What a Patch of Acetolactate Synthase Asks of a Small Binder

What would you set against a proline that lies on a strand in the middle of a binding site? It has a compact, greasy ring and no side-chain group for hydrogen bonding. The target is acetolactate synthase from Phycisphaerae, an enzyme of branched-chain amino acid synthesis, though the sequence here may be only one domain of it. The binder is a single chain of 65 residues.

Target sequence: MEQVLPPSTASGAGFEATRVRQFTVFLENRVGRLMALLRALEETDQRIYGLSIEESADAALVRVIVSDPDAAKPFLKQKGFSLSVTEVLCLELPREAKHPLQAICSCLLSGELNLHYTYPMHQGPTGPAIVVYVDDPTLAARILINRGFRILSEGDLRVNSPDGPDDFEPPDETE
Starting binder sequence: DDLAEAIEFLRKRFIRYAREYGAQNGESEEAVQAEIAYEDEVLKMVSTGKSGENLFRFFERIENR

Here is the predicted structure of the unmutated complex.
Amino acid sequence: MEQVLPPSTASGAGFEATRVRQFTVFLENRVGRLMALLRALEETDQRIYGLSIEESADAALVRVIVSDPDAAKPFLKQKGFSLSVTEVLCLELPREAKHPLQAICSCLLSGELNLHYTYPMHQGPTGPAIVVYVDDPTLAARILINRGFRILSEGDLRVNSPDGPDDFEPPDETE
Amino acid sequence: DDLAEAIEFLRKRFIRYAREYGAQNGESEEAVQAEIAYEDEVLKMVSTGKSGENLFRFFERIENR
Repeated sequence: MEQVLPPSTASGAGFEATRVRQFTVFLENRVGRLMALLRALEETDQRIYGLSIEESADAALVRVIVSDPDAAKPFLKQKGFSLSVTEVLCLELPREAKHPLQAICSCLLSGELNLHYTYPMHQGPTGPAIVVYVDDPTLAARILINRGFRILSEGDLRVNSPDGPDDFEPPDETE
Repeated sequence: DDLAEAIEFLRKRFIRYAREYGAQNGESEEAVQAEIAYEDEVLKMVSTGKSGENLFRFFERIENR
């Protein structure tokens, strides 16, 4: 009989697992470097869940969320990319909310949290999603969940990918 | 130029993802096209920079479908 492991005292199942790893990649002398990054991600079979590019005259800062960051990180470093890892929140937008960006900012302000940046991402399981980076992601997640927002985990993002290895029976060819 | 090539590269991948997902889940062509339209809006945000005005307009478009 398996011993029940004590639950984490940090409740809200997956609260610590609600963080998503984002690479922040600095592309010096960016001619051709953006495409080299994207091809490197393809070479490792990475799915891209979100991407944001900040450009200046000679450089770019690329924020990207991928399907397997543990595999991608050493490969990108081997390829000579300068990158860091940031933990961000991925929020699924509530269907009924009007002005969802304004609602998110209001929630964060109530917790005295600074929103450093946000950008849209690949669609979540039940609808549109965005990336949010804040000072205290643990507190931010708590406030947002309490206000009815859903925070997506890395596992939630993978569920939308059809990579289950089951002996999947083909669907009927109707319609 | 480099950005435009990257956006087209991403668009082709996102279209492939939407069609794979639709095929596996028995989605109608209309549903797949709606997913592609959403991804096209996301791609516009990659290329239009980081202004809060652009972000508000993005959310307005997806709220209206």

That proline is the target's Pro120, and in the starting model four binder residues pack on it: Val42 and Met45 from helix 2, Leu55 and Phe58 from helix 3. Around this greasy middle lie charges. On binder helix 1, Glu5 pairs with target Arg39, Arg13 with target Glu42, and Glu20 with target Arg47. Tyr38, on helix 2, reaches a target loop and hydrogen-bonds to the backbone of Met121 and Ala129. The structures are all computed, and every verdict on binding comes from a score calculated on a modelled interface, not from an experiment.

What if the greasy middle receives charge, with Leu55Glu + Phe58Arg on helix 3? The predicted effect is strongly negative, and the starting design stays the current lead. Leu55 had packed on target Thr118 and Pro120, and Phe58 on Pro120. Glu55 only grazes target Tyr119, and Arg58 finds no steady partner. The likely reason is that charged groups gain little against a greasy surface, though the whole pose also shifts, which blurs the comparison.

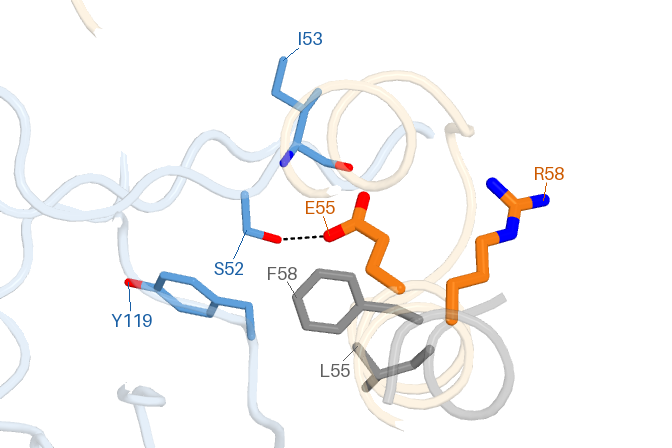
Leu55Glu + Phe58Arg near target Ser52, Ile53 and Tyr119, with old side chains gray, new ones orange and target residues blue. Dashes in these pictures mark polar contacts in a single prediction; the text follows the consensus of the predictions, so the two can differ.

Can one extra carbon matter? Try Asp2Glu at the start of helix 1, together with Lys50Asn in the loop before helix 3. The pair scores above the current lead, and both mutations carry forward. Asp2 hydrogen-bonded to the backbone of target Gly32 alone; Glu2 does so to Gly32, Arg33, Leu34 and Met35. Asn50 gains a hydrogen bond to target Ser52 and packs on Tyr119, where Lys50 made only loose contact nearby. Glutamate's longer reach plausibly helps, but the two mutations are not separated.

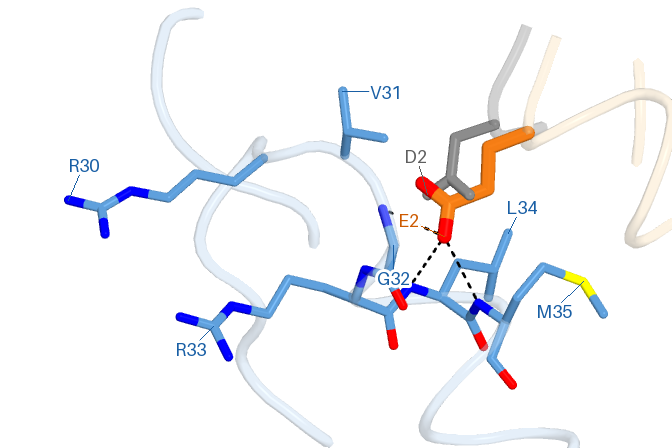
Asp2Glu beside target residues Arg30 to Met35.

How much ring does helix 1 need? The next trial is Phe9Val + Gln24Tyr, both on that helix. It scores below the current lead, which stands. Phe9 packed on target Met35, Leu38 and Glu42, while Val9 keeps only Met35. Tyr24 packs on target Asp167 instead of lightly touching Pro162, and Glu5 loses its salt bridge with target Arg39. Valine is probably too small to cover what phenylalanine covered, though Gln24Tyr may share the blame.

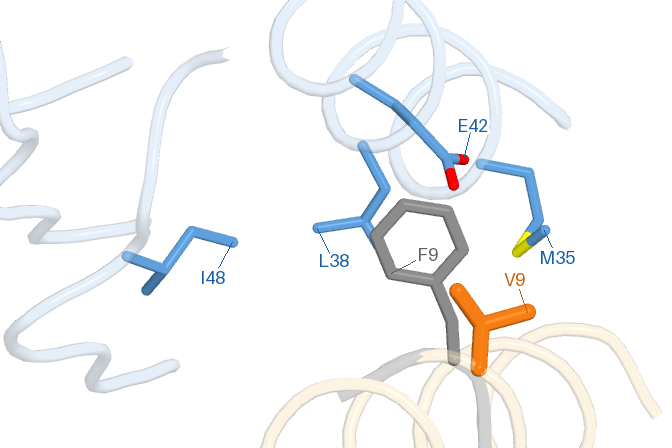
Phe9Val with target Met35, Leu38, Glu42 and Ile48.

Now what about trading three aromatic rings for polar side chains: Phe14His + Tyr21Asp on helix 1, and Phe56Glu on helix 3? The predicted effect is positive, and all three join the current lead. Tyr21 had only brushed target Pro125; Asp21 forms a salt bridge with Arg47. His14 and Glu56 touch target Ile48 and Leu101 as lightly as the phenylalanines did. Opposite charges meeting at Arg47 offer the clearest explanation, but no trial isolates that mutation.

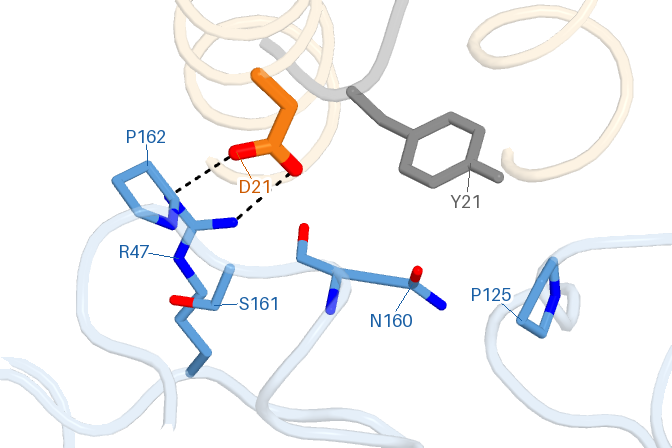
Tyr21Asp with target Arg47, Pro125, Asn160, Ser161 and Pro162.

Does the start of helix 1 need its acids? Consider Glu2Arg + Glu5Tyr, with Leu55Val on helix 3. This scores far below the current lead, which is unchanged. Arg2 gives up the hydrogen bonds to four target backbone positions and packs only on Val31. Tyr5 loses the salt bridge with target Arg39 and merely touches Met35. Val55 keeps target Leu101 but swaps Pro120 for Thr118. Losing two negative charges beside an arginine-bearing stretch is a reasonable suspect, with the share of Leu55Val unknown.

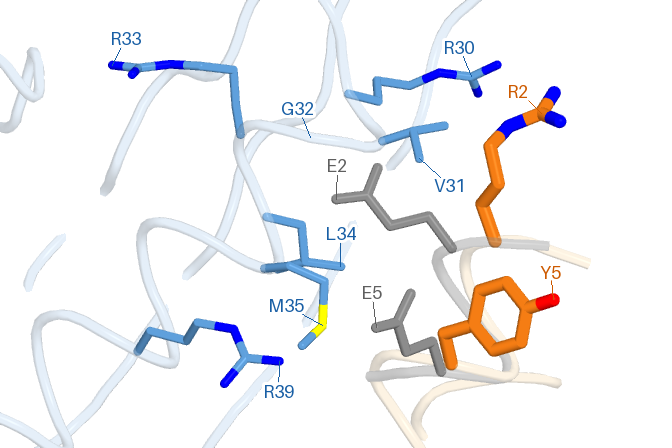
Glu2Arg + Glu5Tyr beside target residues Arg30 to Met35 and Arg39.

What do three gentle swaps do: Leu3Ile + Asp21Glu on helix 1, and Val42Ile on helix 2? They score below the current lead, so none is kept. Glu21 retains the salt bridge with target Arg47, and Ile3 now packs on target Glu55. Ile42, however, holds target Met121 but not Pro120, and the unchanged Asn50 loses its hydrogen bond to Ser52. These small losses fit the result without proving its cause.

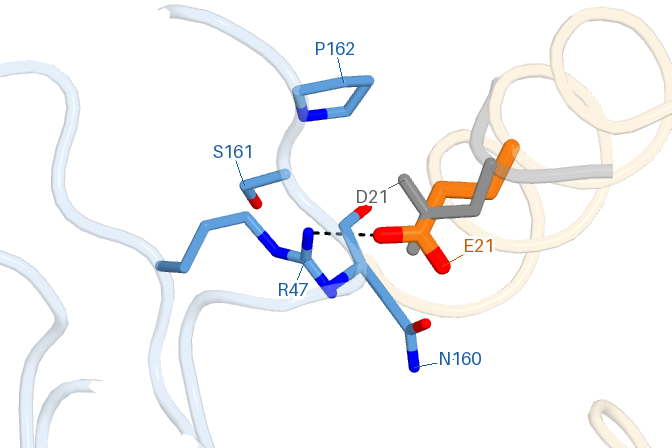
Asp21Glu with target Arg47, Asn160, Ser161 and Pro162.

Can close relatives stand in for one another? The trial is Arg13Lys + Tyr17Trp on helix 1, plus Phe58Leu on helix 3. Again the predicted effect is negative, and the lead stays put. Lys13 keeps the salt bridge with target Glu42 but drops a hydrogen bond to the backbone of Gln46. Trp17 adds Ile48 to the packing on target Arg47, and Leu58 still packs on Pro120. Elsewhere, Tyr38 loses its hydrogen bond to target Ala129. Lysine has fewer hydrogen-bonding groups than arginine, which may contribute, but the contacts are mixed.

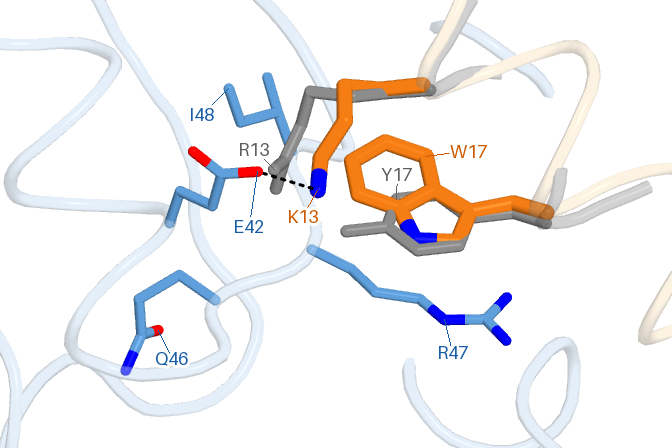
Arg13Lys + Tyr17Trp with target Glu42, Gln46, Arg47 and Ile48.

Would longer or larger side chains fill the site better? Take Asn50Gln in the loop with Phe59Tyr + Ile62Phe on helix 3. The combination scores below the current lead. Tyr59 actually gains a hydrogen bond to the backbone of target Ala129, though it loses Pro100, and Phe62 packs on Pro128 just as Ile62 did. Gln50 loses its hold on Ser52 and Tyr119 altogether. That loss may matter, but the contacts as a whole don't settle the question.

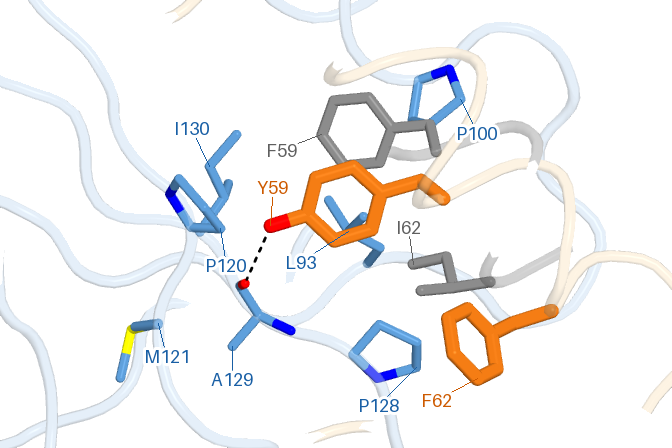
Phe59Tyr + Ile62Phe with target Leu93, Pro100, Pro120, Met121, Pro128, Ala129 and Ile130.

And if three contact positions change at once, Tyr38Thr + Val46Trp on helix 2 and Asn50Val in the loop? The result falls far below the lead, which remains. The model cannot place any of the three new side chains reliably, so their contacts can't be read. What is at stake is clear: Tyr38's grip on the Met121 loop, Val46's packing on target Leu51 and Ile53, and Asn50's hydrogen bond to Ser52. Tryptophan's bulk may not fit where valine did, but that is only one possibility among three.

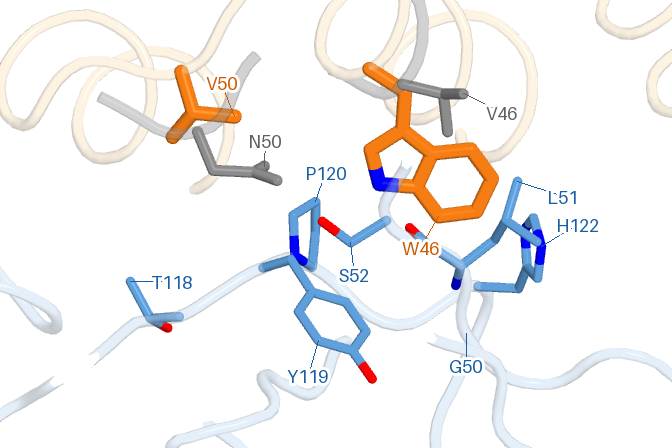
Val46Trp + Asn50Val with target Gly50, Leu51, Ser52, Thr118, Tyr119, Pro120 and His122.

Could a gain on helix 1 pay for a loss on helix 2? Test Tyr17Trp + Val46Ala. The score is level with the current lead, and the lead is kept. Trp17 again reaches target Ile48 as well as Arg47. Ala46 keeps Leu51 but lets go of Ile53, and Glu5 loses its salt bridge with target Arg39. Perhaps the larger ring offsets the smaller side chain; the trial cannot say.

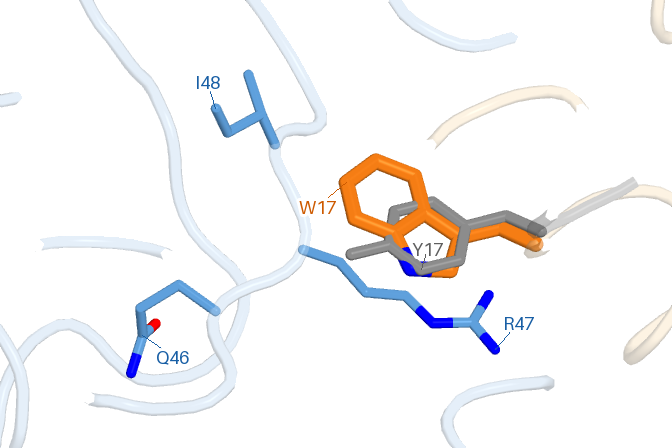
Tyr17Trp with target Gln46, Arg47 and Ile48.

What if both helices lose greasy surface, through Tyr17Ala on helix 1 and Leu55Gln on helix 3? The predicted effect is strongly negative, and the lead holds. Ala17 scarcely reaches target Arg47. Gln55 lets go of Leu101 and Pro120, leaving a faint touch on Thr118, while Asn50 loses its packing on Tyr119. A small side chain and a polar one probably both cover this surface poorly.

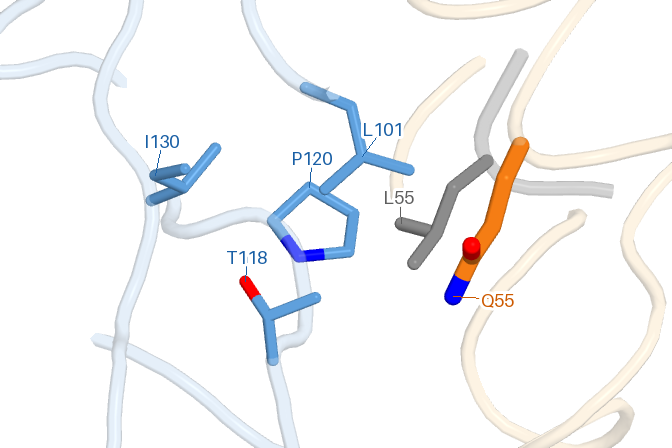
Leu55Gln with target Leu101, Thr118, Pro120 and Ile130.

Then is bigger better at position 55? Here Leu55Phe comes with Asn50Ser in the preceding loop. The pair scores below the current lead. Phe55 packs on more of the target, adding Thr118 and Tyr119 to Leu101 and Pro120. Ser50 hydrogen-bonds to the backbone of Thr118 but gives up Ser52 and Tyr119, and Tyr38 loses its hydrogen bond to Ala129. The local contacts don't account clearly for the drop; more contact is not automatically a better score.

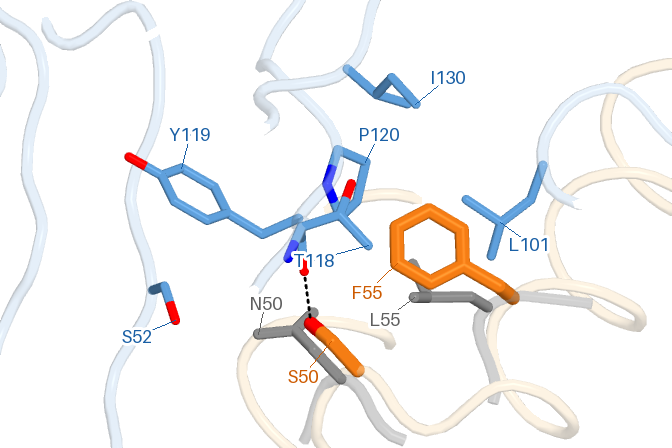
Leu55Phe + Asn50Ser with target Ser52, Leu101, Thr118, Tyr119, Pro120 and Ile130.

What is a single hydroxyl worth? Tyr38Phe removes one on helix 2, while Glu39Lys next door reverses a charge. Together they score below the current lead. Phe38 keeps its packing on target Pro128 but loses the hydrogen bonds to Met121 and Ala129, along with His122 and Gln123. Lys39 gives up Glu39's hydrogen bond to His122. Phenylalanine cannot replace the tyrosine hydroxyl's hydrogen bonds, a likely part of the cost.

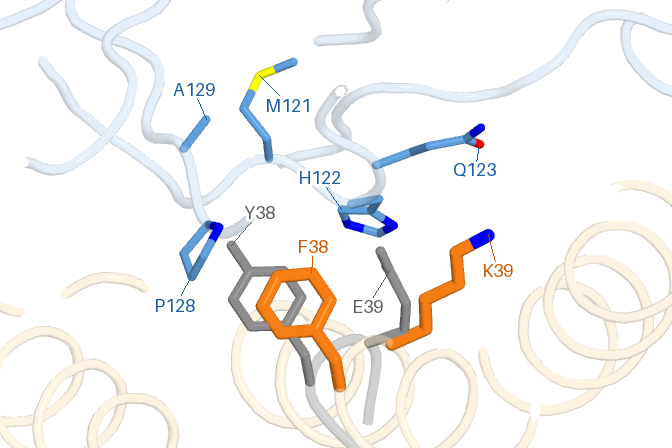
Tyr38Phe + Glu39Lys with target Met121, His122, Gln123, Pro128 and Ala129.

Can a flexible side chain replace a flat one? Phe59Met on helix 3 is paired with Asn50His in the loop. The predicted effect is negative, and the lead stands. Met59 packs on target Leu93 but no longer on Pro100 or Ile130. His50 hovers near Ser52 and Thr118 without Asn50's hydrogen bond. The lost packing and lost polar contact both fit the drop, and they cannot be told apart.

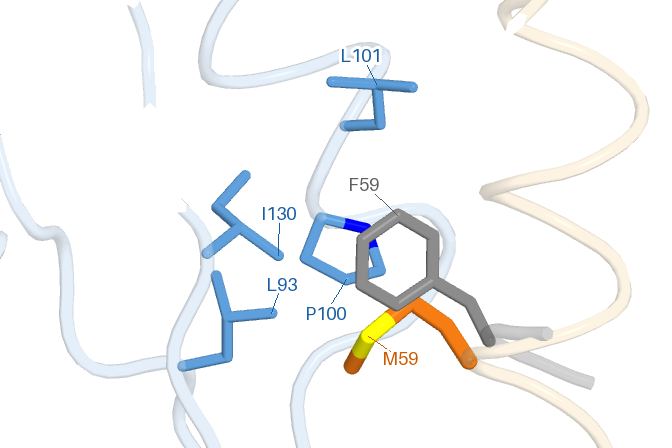
Phe59Met with target Leu93, Pro100, Leu101 and Ile130.

What follows from Glu20Arg on helix 1 with Tyr38Leu on helix 2? The score lands far below the current lead. Arg20 puts a positive charge close to target Arg47, which is also positive. Leu38 still packs on Gln123 and Pro128, but the hydrogen bonds to Met121 and Ala129 disappear, as does the contact with His122. Like charges repel, and leucine has no polar group, so either mutation could hurt.

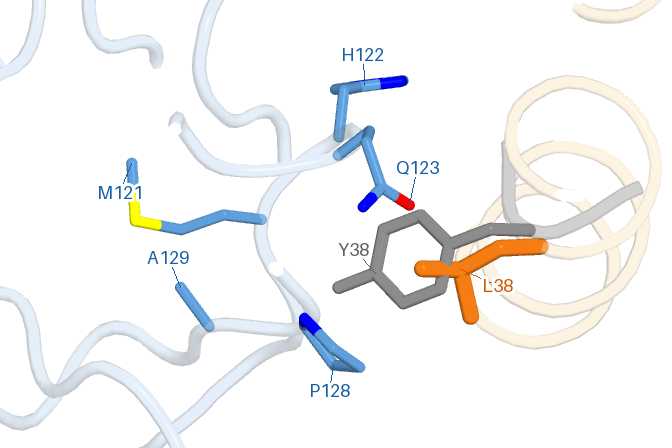
Tyr38Leu with target Met121, His122, Gln123, Pro128 and Ala129.

Now Tyr17Trp returns on helix 1, joined by Leu55Met + Glu63Leu on helix 3. What should we expect? This time the trio scores above the current lead, and all three carry forward. Trp17 packs on target Arg47 and Ile48. Met55 exchanges Leu101 for Thr118 and Tyr119 while keeping Pro120, and Leu63 packs on Arg95 where Glu63 had no steady contact. His14 also gains a hydrogen bond to His122, though Tyr38 loses the one to Ala129. Added greasy and aromatic surface probably helps, with the credit shared.

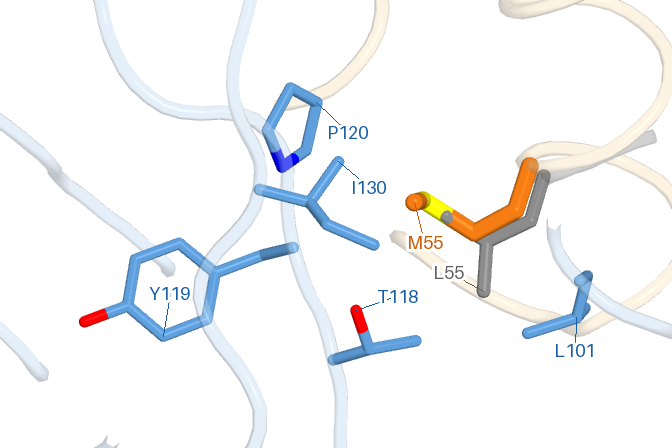
Leu55Met with target Leu101, Thr118, Tyr119, Pro120 and Ile130.

Does position 20 accept the other basic residue? Glu20Lys on helix 1 is tried with Tyr38Gln on helix 2. The pair scores far below the current lead. Lys20 finds a new salt bridge with target Asp163, but the one with Arg47 is gone. Gln38 only grazes Pro128, losing the hydrogen bond to Met121, and His14 lets go of His122. Glutamine is polar but has no ring, which may explain the weak hold on this loop.

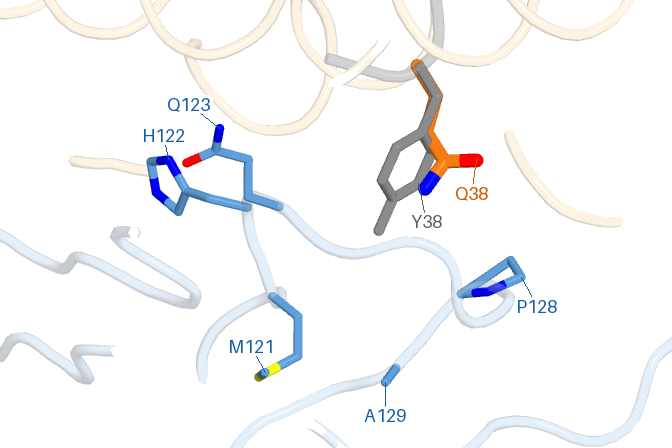
Tyr38Gln with target Met121, His122, Gln123, Pro128 and Ala129.

Could a small hydroxyl at position 38 suffice if a neighbor grows? Tyr38Ser + Met45Phe, both on helix 2, ask just that. The predicted effect is strongly negative. Ser38 hydrogen-bonds to target Gln123 but loses Met121, His122 and Pro128. Phe45 adds Tyr119 to Pro120, yet Asn50 loses Thr118 and Tyr119, and Leu63 loses Arg95. Serine is likely too small to replace tyrosine here.

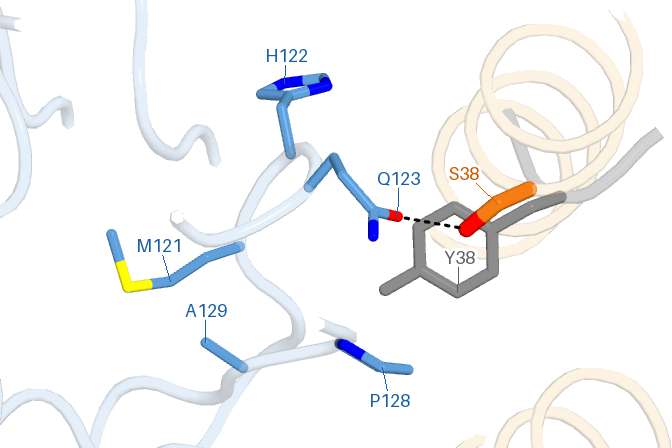
Tyr38Ser with target Met121, His122, Gln123, Pro128 and Ala129.

What if position 38 turns acidic instead? The trial is Glu35Gly + Tyr38Glu on helix 2, with Phe59Met on helix 3. It scores far below the current lead, which stays. Glu38 makes a salt bridge with target Arg95 and a hydrogen bond to Gln123, but loses Met121, His122 and Pro128. Gly35 barely meets Gln123. Met59 this time keeps all of Phe59's partners. Glycine tends to loosen helices, so the backbone may suffer too, and one new salt bridge evidently doesn't make up for the rest.

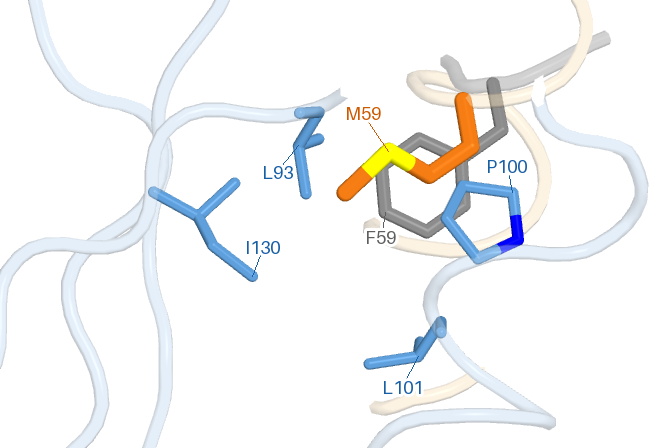
Phe59Met with target Leu93, Pro100, Leu101 and Ile130.

So which design finishes on top? It is the starting binder with Asp2Glu + Phe14His + Tyr17Trp + Tyr21Asp + Lys50Asn + Leu55Met + Phe56Glu + Glu63Leu, and it scores far above the start.

Final binder sequence: DELAEAIEFLRKRHIRWAREDGAQNGESEEAVQAEIAYEDEVLKMVSTGNSGENMERFFERILNR

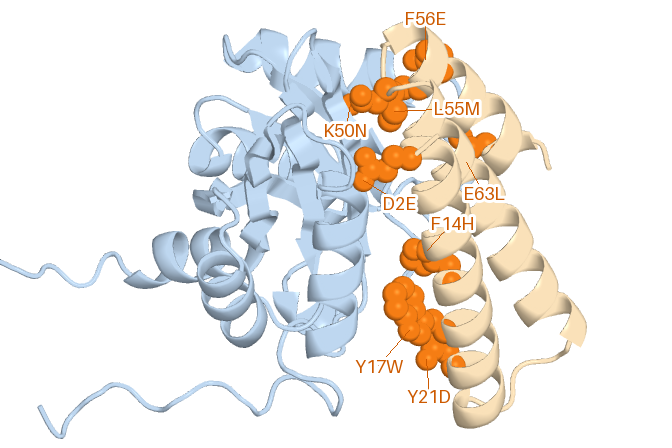
The whole final complex, target pale blue and binder pale orange, with the side chains that differ from the start as orange spheres.

What, then, does this target want from a binder? Every trial combined mutations, so these are leanings of the predictions, not proven rules. On helix 2 they favor Tyr38, whose ring and hydroxyl both meet the Met121 to Pro128 loop: threonine, phenylalanine, leucine, glutamine, serine and glutamate all come with lower scores. On helix 3, around target Pro120, they favor a greasy, flexible side chain at position 55. Methionine appears in a gain; glutamate, glutamine and valine appear in large losses, and phenylalanine in a smaller one. Phe59 is best left alone, since tyrosine and methionine both accompany losses.

On helix 1, the predictions favor acids at positions 2 and 5, facing the target stretch from Gly32 to Arg39, and at 20 and 21, facing Arg47. Avoid basic residues at 2 and 20. Phe9 seems to need its size. Position 17 suits an aromatic: tryptophan has appeared in a loss, a tie and a gain, while alanine came with a large loss. In the loop, Asn50 outlasts glutamine, valine, serine and histidine. Above all, judge a new contact by what it displaces, because several trials gained contacts and still scored lower.